# Building a minibinder against a GspE N-terminal domain

The target is the type II secretion system protein GspE N-terminal domain-containing protein from Desulfobacterales bacterium.

Target sequence: MLTNRFGQYLISHGLVDEEAVYEALNTQIGQNIPIGKIALNERMLNVKQVFAVLNAQIDSKKLFGEIAVDLGFLTRSEVDNLLHIQQDCVVPVGKILVSMGKLDETVMKNMLRQFNKNQ

Starting minibinder, 65 residues: MTVEEAFREFRKLLEGEEDPEKMKRELREFYEELERKMENKSEEEIEKFLEILERQANDFFYGNQ

Predicted starting complex, target first:
């Protein structure tokens, strides 16, 4: 199931297919900056704490932020903030489609403008 | 040796390993050795190292990150 409204908009206009949007969304996820990296940049964790979380991850199927809360290094509110920062750094799917050669940059910009106007 | 190369070699050592407790012990020792190697590096070098390590650990445990 596609979850990106602009991607769906491009498909409905025949500009890209579902496979291209799916590949772009997977690329987008793979480019996410890791939560521990963001926490270091924000000075919310130090190097030793990041290593401690990674070591604890050996014994757990939990995500980095969950373990950081369990260990008392971050609050859940702080993890939510890091996730928001991570999301704000996400490259939009339209730009990824252009970089993949699936969509012309001028067409992408025009369609985005049209898409935003019809919201 | 880069973190990516070190993880690749570590994964090869674990091929066919059936004892989960031995695997956990070896991975823990692997992380400790990497941390020791970073003690004399600049903060910028350590942060780049940790970004790569986190990406490799996510891929190792969860398959596509």
């Amino acid at each position: 199931m596609l979850t990106n409204r602009f991607g769906q908009y491009l498909i409905s206009h025949g500009l890209v297919d579902e496979e291209a949007v799916y590949e772009a969304l997977n690329t987008q996820i793979g480019q996410n900056i890791p939560i521990g990296k963001i926490a270091l940049n924000e000075r919310m964790l130090n190097v030793k704490q990041v290593f401690a979380v990674l070591n604890a991850q050996i014994d757990s199927k939990k995500l980095f932020g969950e373990i950081a809360v369990d260990l008392g290094f971050l609050t859940r509110s702080e993890v939510d903030n890091l996730l928001h920062i991570q999301q704000d750094c996400v490259v939009p799917v339209g730009k990824i489609l252009v970089s993949m050669g699936k969509l012309d940059e001028t067409v992408m910009k025009n369609m985005l403008r049209q898409f935003n106007k019809n919201q | 040796m880069t973190v990516e190369e070190a993880f690749r070699e570590f994964r090869k050592l674990l091929e066919g390993e059936e004892d989960p407790e031995k695997m956990k012990r070896e991975l823990r020792e692997f992380y400790e050795e990497l941390e020791r190697k970073m003690e004399n590096k600049s903060e910028e070098e350590i942060e780049k190292f940790l970004e790569i390590l986190e990406r490799q650990a996510n891929d190792f445990f969860y398959g596509n990150q």

All structures here were modelled, and every shift in binding was a computed prediction, not a laboratory measurement.

## K41I

The first variant carried a single substitution, K41I, in the loop between the binder's second and third helices. In the starting design, K41 had no lasting contact with the target. Predicted binding was reduced, and the starting design remained the running best. I41 could not be placed with confidence, so its contacts can't be read. One plausible reason is that the substitution swapped a charged, water-loving side chain for a greasy one with no target surface to cover it.

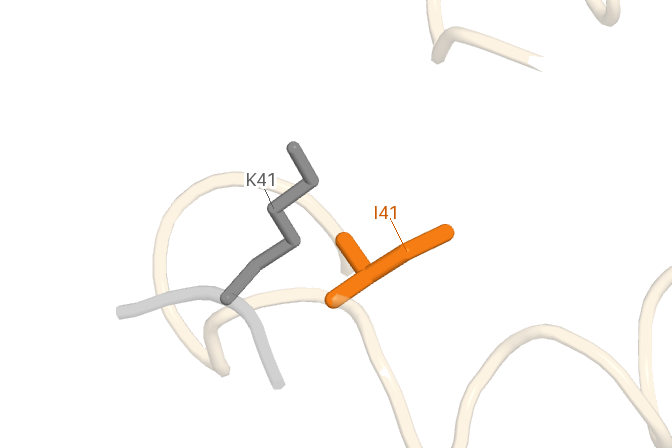
K41I, with the old side chain in gray and the new one in orange; target residues are drawn in blue elsewhere, but none is close enough to appear here. Each close-up shows one of several predicted models, with close polar atoms joined by dashes; some don't hold up in repeat predictions, and the text doesn't count them.

## L27D + R55N + Y62W

The next variant changed three contact residues. L27, on helix 2, lay against the target's I58. R55, on helix 3, hydrogen-bonded through its side chain to the backbone of the target's N32 and packed on P34. Y62, in the C-terminal loop, did the same to the backbone of K61 and K62 while covering K61. Together the substitutions were predicted to destabilize the complex severely, and the running best stayed in place. None of the new residues had a reliable modelled position. L27D probably hurt, since it set a negative charge against greasy I58, but the three effects can't be separated.

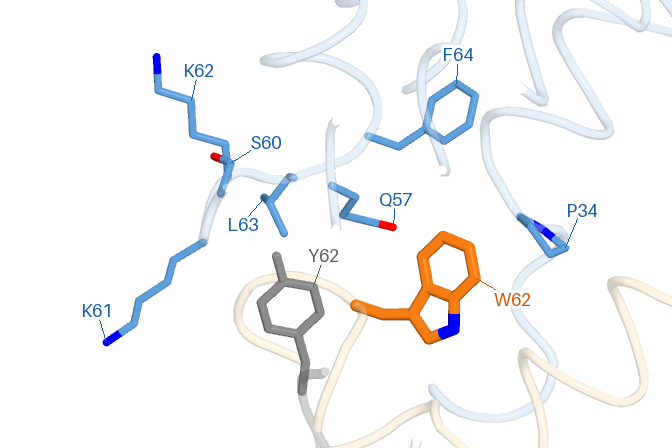
Y62W laid onto the earlier design's pose, with target residues P34, Q57, S60, K61, K62, L63 and F64.

## L34V

L34V trimmed a side chain on helix 2. In the running best, L34 made no lasting contact with the target. Predicted binding was essentially unchanged, and the substitution was not carried forward. V34 made no lasting contact either. Both residues are hydrophobic and differ little in size, which fits so small an effect.

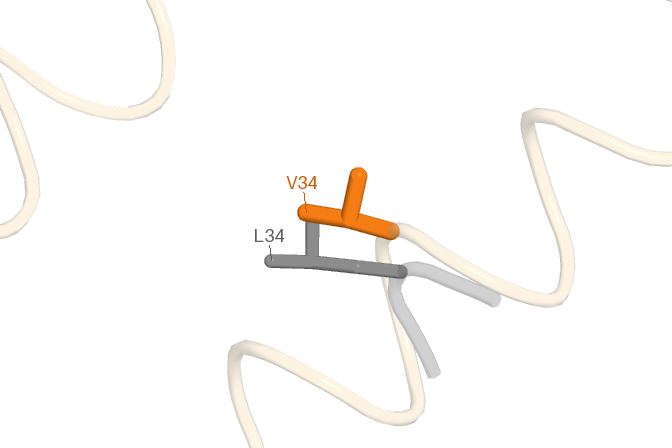
L34V, with no target residue close enough to be drawn.

## Y31N + E51F + E54D

This variant altered one residue on helix 2 and two on helix 3. Y31 packed against the target's L54, N55 and I58. E51 touched P34 and formed a salt bridge with K37. E54 packed on P34, L54 and F64, and its side chain hydrogen-bonded to the backbone of I35, G36 and K37. The combination was computed to be strongly unfavorable, so the running best did not change. The model gave no dependable placement for any of the three new side chains. Aspartate is shorter than glutamate and may have reached that backbone less well, though no single substitution can be held responsible.

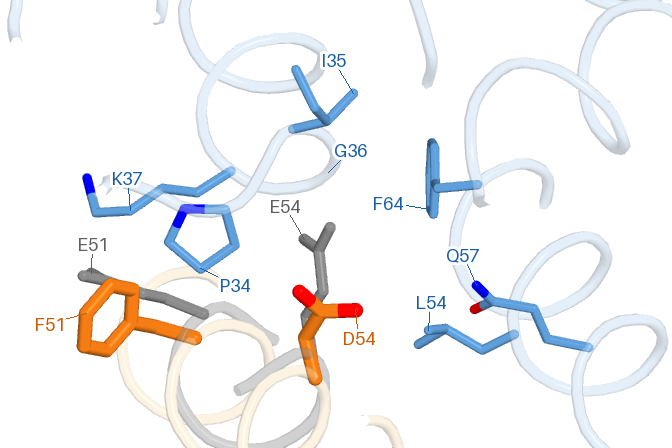
E54D and E51F, with target residues P34, I35, G36, K37, L54, Q57 and F64.

## E39P

E39P fell near the end of helix 2, at a residue with no lasting target contact. The modelled interface deteriorated badly, and the substitution was dropped. P39 had no trustworthy position. The likely cause lay within the binder: proline disrupts the hydrogen bonding of a helix, and this helix carried several contact residues.

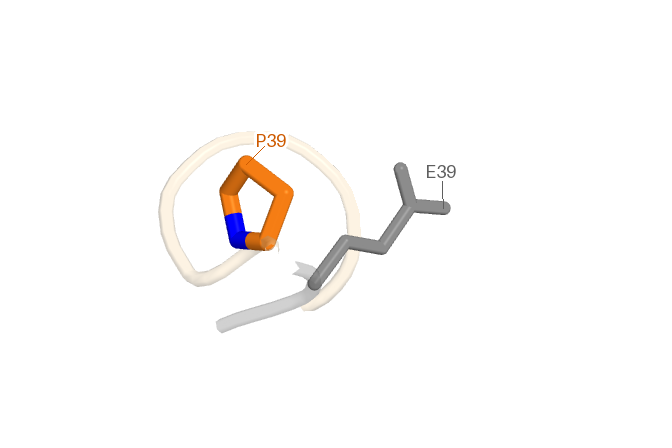
E39P laid onto the earlier design's pose, with no target residue close enough to be drawn.

## I46Q

I46Q replaced a hydrophobic residue on helix 3 with a polar one. I46 packed against the target's V47. Predicted binding stayed about the same, and the running best was kept. Q46 still covered V47. Glutamine's carbon chain can lie against a hydrophobic neighbor, which may be why the change in polarity mattered so little.

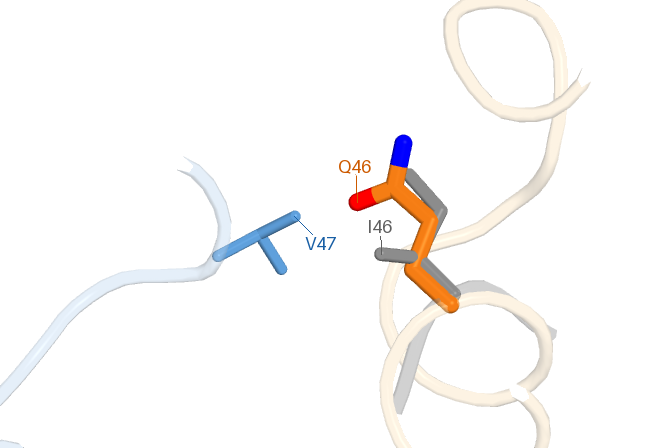
I46Q, with target residue V47.

## R28Q + I46V

Here R28, on helix 2, became glutamine while I46 became valine. R28 formed a salt bridge with the target's D59, and I46 again covered V47. This pair was predicted to destabilize the complex by a large margin, leaving the running best as it was. Neither new residue could be positioned confidently. Glutamine carries no charge and could not have kept the salt bridge, which may have contributed, but I46V changed at the same time and its share is unknown.

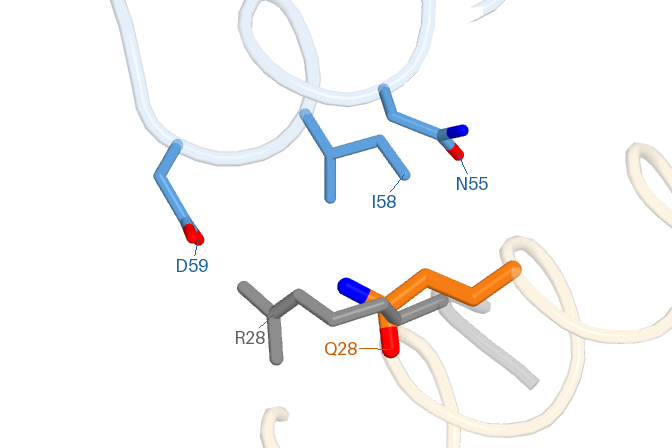
R28Q, with target residues N55, I58 and D59.

## E43Q + E54Q

Two glutamates on helix 3 became glutamines. E43 formed a salt bridge with the target's R43. E54 packed on P34, L54 and F64, with side-chain hydrogen bonds to the backbone of I35, G36 and K37. Predicted binding improved, and this variant became the running best.

Q43 gave up the salt bridge and hydrogen-bonded to the backbone of L40. Q54 kept its packing on P34 and F64 but only the hydrogen bond to G36. Nearby, the binder's L34 and M38 now reached F51, and I46 reached L40, while L50 lost V47. One possible reason is that a neutral glutamine costs less to strip of water than a charged glutamate. The two substitutions were not tested apart.

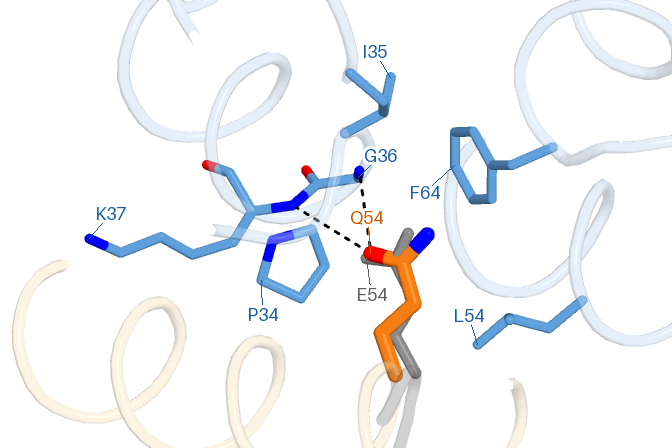
E54Q, with target residues P34, I35, G36, K37, L54 and F64.

## K24R

K24R, on helix 2, exchanged one positive side chain for another. In the new running best, K24 packed on the target's I58 and formed a salt bridge with D59. Predicted binding was reduced, and K24 was retained. Yet R24 preserved both contacts. Elsewhere, Q43 gained packing on L40 and L50 lost it. These small shifts don't clearly explain the result.

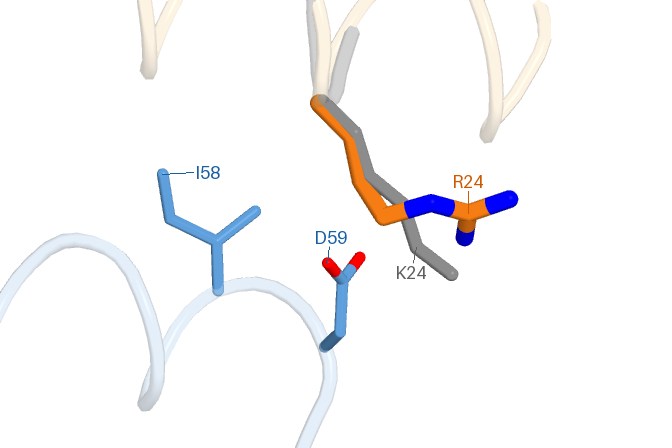
K24R, with target residues I58 and D59.

## Y62A

Y62A removed a large aromatic side chain from the C-terminal loop. Y62 had hydrogen-bonded to the backbone of the target's S60 and K62 and packed on K61. Even so, the substitution was computed to be favorable, and it was carried forward.

A62 itself held no lasting contact. The gains came at the binder's last residue, Q65, which paired backbone to backbone with I35, packed on it, and hydrogen-bonded through its side chain to the backbone of F64. R55 lost its packing on Q31. The smaller alanine may have let the tail settle against the target.

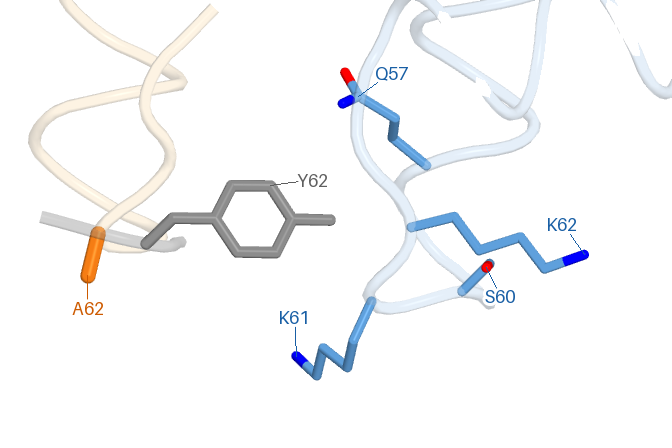
Y62A, with target residues Q57, S60, K61 and K62.

## L53F + A57Q

Both substitutions sat on helix 3. L53 packed on the target's F51 and L54, whereas A57 made no lasting contact. The variant was predicted to bind less well, so the running best stood. F53 lost its lasting contacts, and the binder's Q57 only grazed the target's L54 and Q57. New packing by E35 on K48, Q43 on L40 and Q54 on L54 did not make up for it. The longer side chain at 57 may have disturbed the packing nearby, though the pair was tested only together.

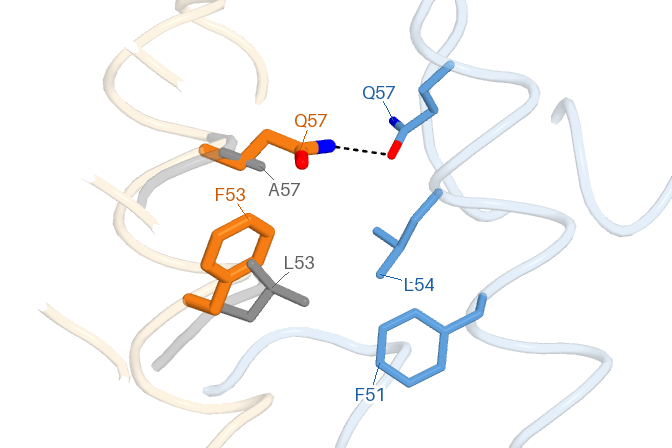
L53F and A57Q, with target residues F51, L54 and Q57.

## L34V + Q54E

This variant trimmed L34, which now packed on the target's F51, and returned position 54 to glutamate. Q54 packed on P34 and F64 and hydrogen-bonded to the backbone of G36. The modelled interface deteriorated sharply, and neither substitution was kept.

V34 still touched F51, and E54 regained hydrogen bonds to the backbone of I35, G36 and K37. Losses appeared elsewhere: Q43 lost its bond to L40's backbone, E47 its bond to N41, and Q65 its backbone pairing with I35. The restored charge may have been the costly part, since L34V alone had made little difference in the starting design.

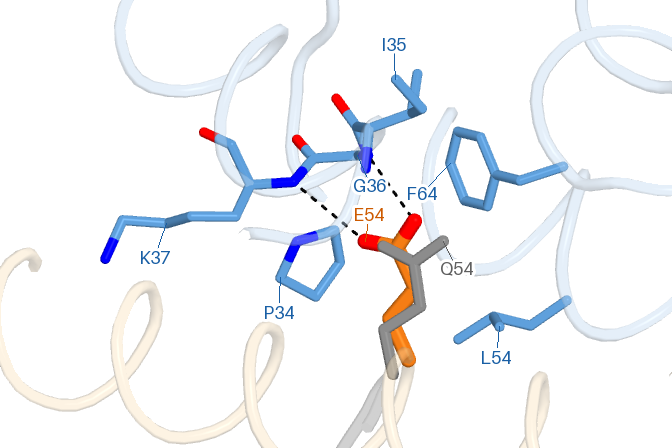
Q54E, with target residues P34, I35, G36, K37, L54 and F64.

## Q43L

Q43L tested a hydrophobic side chain on helix 3. Q43 hydrogen-bonded to the backbone of the target's L40 and packed on R43. Predicted binding was reduced, and Q43 stayed. L43 packed on L40 instead. Leucine's side chain cannot form hydrogen bonds, so the added greasy contact probably did not repay the lost polar one.

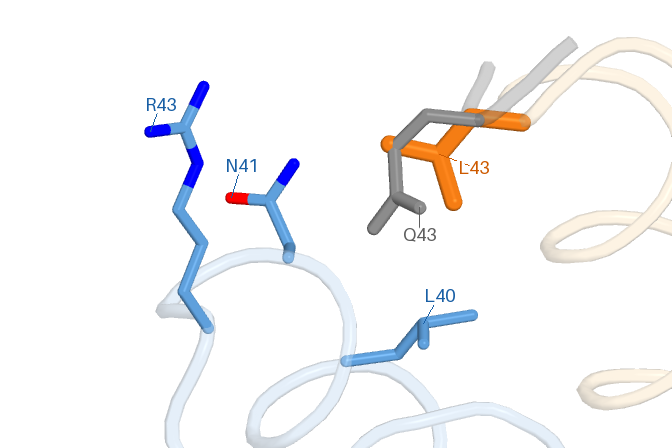
Q43L, with target residues L40, N41 and R43.

## Q54H

Q54H placed an aromatic ring where Q54 packed on the target's P34 and F64 and hydrogen-bonded to the backbone of G36. The substitution was computed to be highly unfavorable, and the running best held. H54 had no reliable placement. The ring is bulkier and stiffer than glutamine's chain, and may not have fitted the same space.

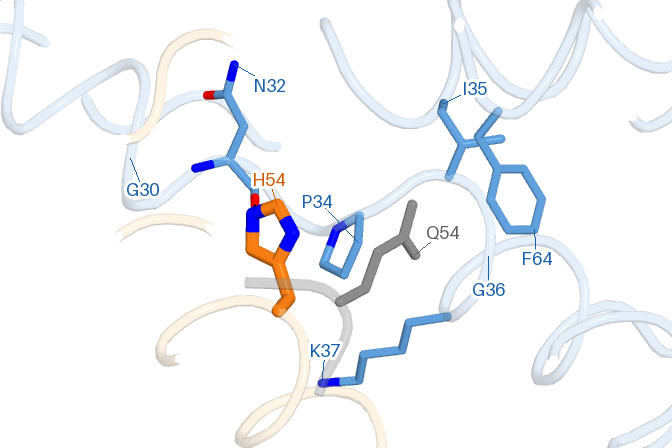
Q54H, with target residues G30, N32, P34, I35, G36, K37 and F64.

## L27V + Y31T + L53F

Three substitutions arrived together, two on helix 2 and one on helix 3. L27 packed on the target's I58. Y31 covered F51, L54, N55 and I58. L53 lay on F51 and L54. The combination was predicted to stabilize the complex, and all three substitutions passed into the running best.

V27 kept I58, T31 kept F51 and hydrogen-bonded to N55, and F53 held both F51 and L54. The binder's L14 and M23 now packed on I58, and R28's backbone hydrogen-bonded to N55. In exchange, K24 lost its packing on I58, and the salt bridges from R28 to D59 and E51 to K37 disappeared. Smaller side chains at 27 and 31 may have made room for L14 and M23, but no variant isolated the three contributions.

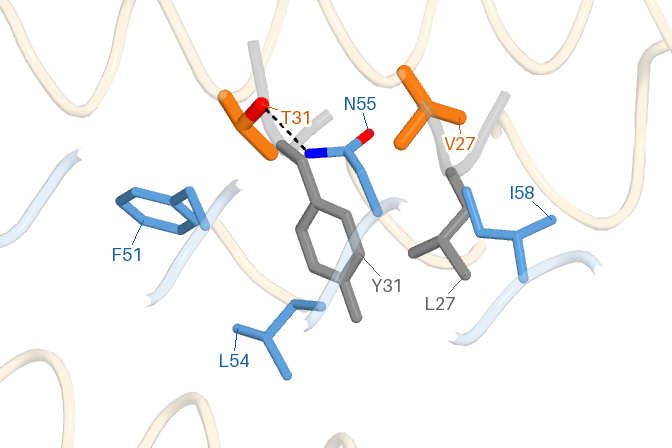
Y31T and L27V, with target residues F51, L54, N55 and I58.

## E35G

E35G removed a whole side chain from the middle of helix 2. E35 packed on the target's K48 and F51. Predicted binding fell steeply, and E35 was retained. G35 could not be placed with confidence. Glycine has no side chain to cover those residues, and it also makes a helix more flexible; either could account for the loss.

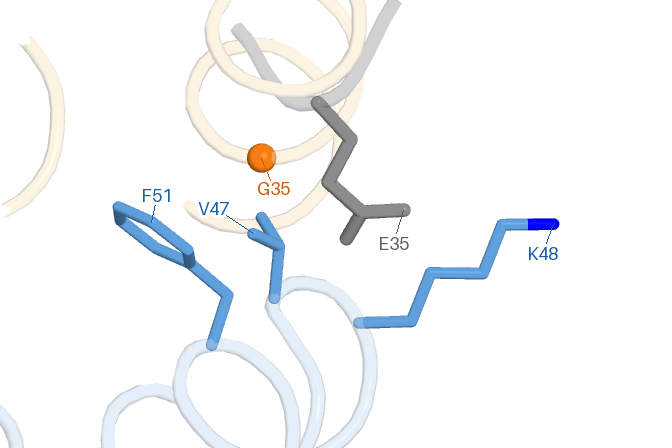
E35G, with target residues V47, K48 and F51.

## K12E + T31Y + Q43L

This variant reversed the charge at K12, a helix 1 residue without lasting target contact, restored tyrosine at 31, and put leucine back at 43. T31 packed on the target's F51 and hydrogen-bonded to N55; Q43 hydrogen-bonded to the backbone of L40 and packed on R43. Together they were predicted to destabilize the complex greatly, and the running best was unchanged. No new side chain had a dependable position. Losing the polar contact at 43 probably contributed, as Q43L had been unfavorable alone, but the other two shares remain open.

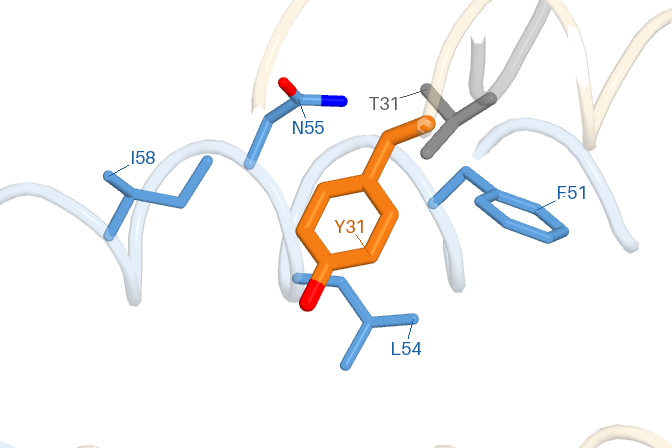
T31Y, with target residues F51, L54, N55 and I58.

## K24R + A57Q

The last variant combined two substitutions seen before. K24 formed a salt bridge with the target's D59, and A57 barely grazed L54. The pair was computed to be strongly unfavorable, and neither was adopted. Both new residues lacked a trustworthy placement, so the contacts offer no explanation. K24R had already lowered predicted binding alone; A57Q had never been tested by itself.

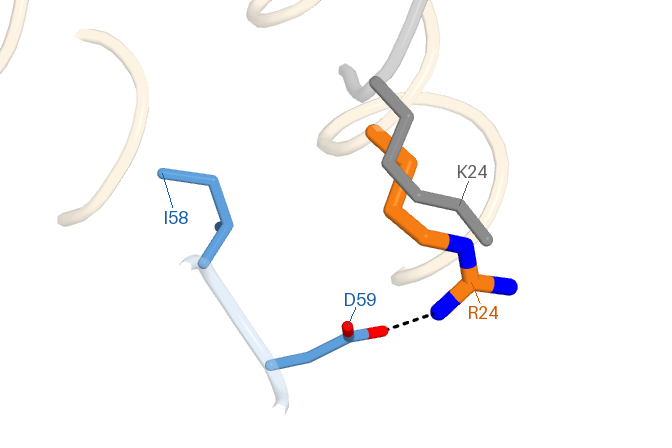
K24R, with target residues I58 and D59.

## The final design

The overall best was therefore the variant that introduced L27V + Y31T + L53F, on top of E43Q + E54Q and Y62A. Its predicted binding was far better than that of the starting design.

Final sequence: MTVEEAFREFRKLLEGEEDPEKMKREVREFTEELERKMENKSQEEIEKFLEIFQRQANDFFAGNQ

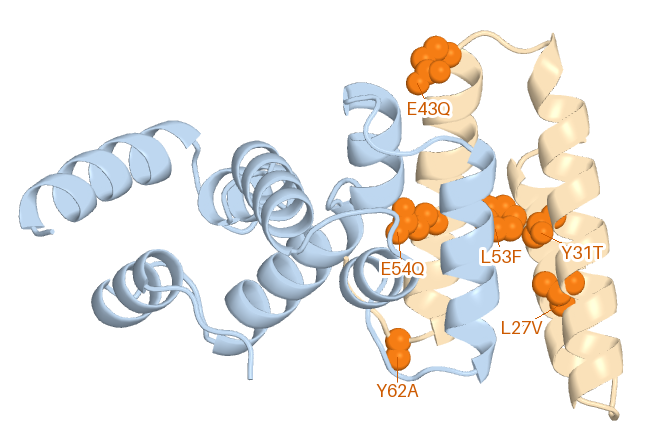
The whole final complex, with the target in pale blue, the binder in pale orange, and the side chains that differ from the start as orange spheres.

## What this target wants from a binder

The predictions favored a hydrophobic core on helices 2 and 3. The target's I58, F51, L54, V47 and L40 were covered by binder residues L14, M23, V27, L34, M38, I46, L50 and F53. Position 27 suited a modest greasy side chain, while aspartate there appeared only in a poor combination. Position 46 tolerated glutamine.

Around that core, neutral polar side chains did well. Q43 was favored over leucine, and Q54 over histidine. Glutamine also looked better than glutamate at 54, though other substitutions always accompanied that comparison. K24 was preferred to arginine, and E35 to glycine. Salt bridges were not always essential: those from R28 and E51 vanished in the best design.

At the C-terminal end, a small residue at 62 went with close contact between Q65 and the target's I35 and F64. The predictions advised against proline near the end of helix 2 and isoleucine in the loop at 41. They also urged caution with glutamine at 57, which appeared only in two unfavorable pairs.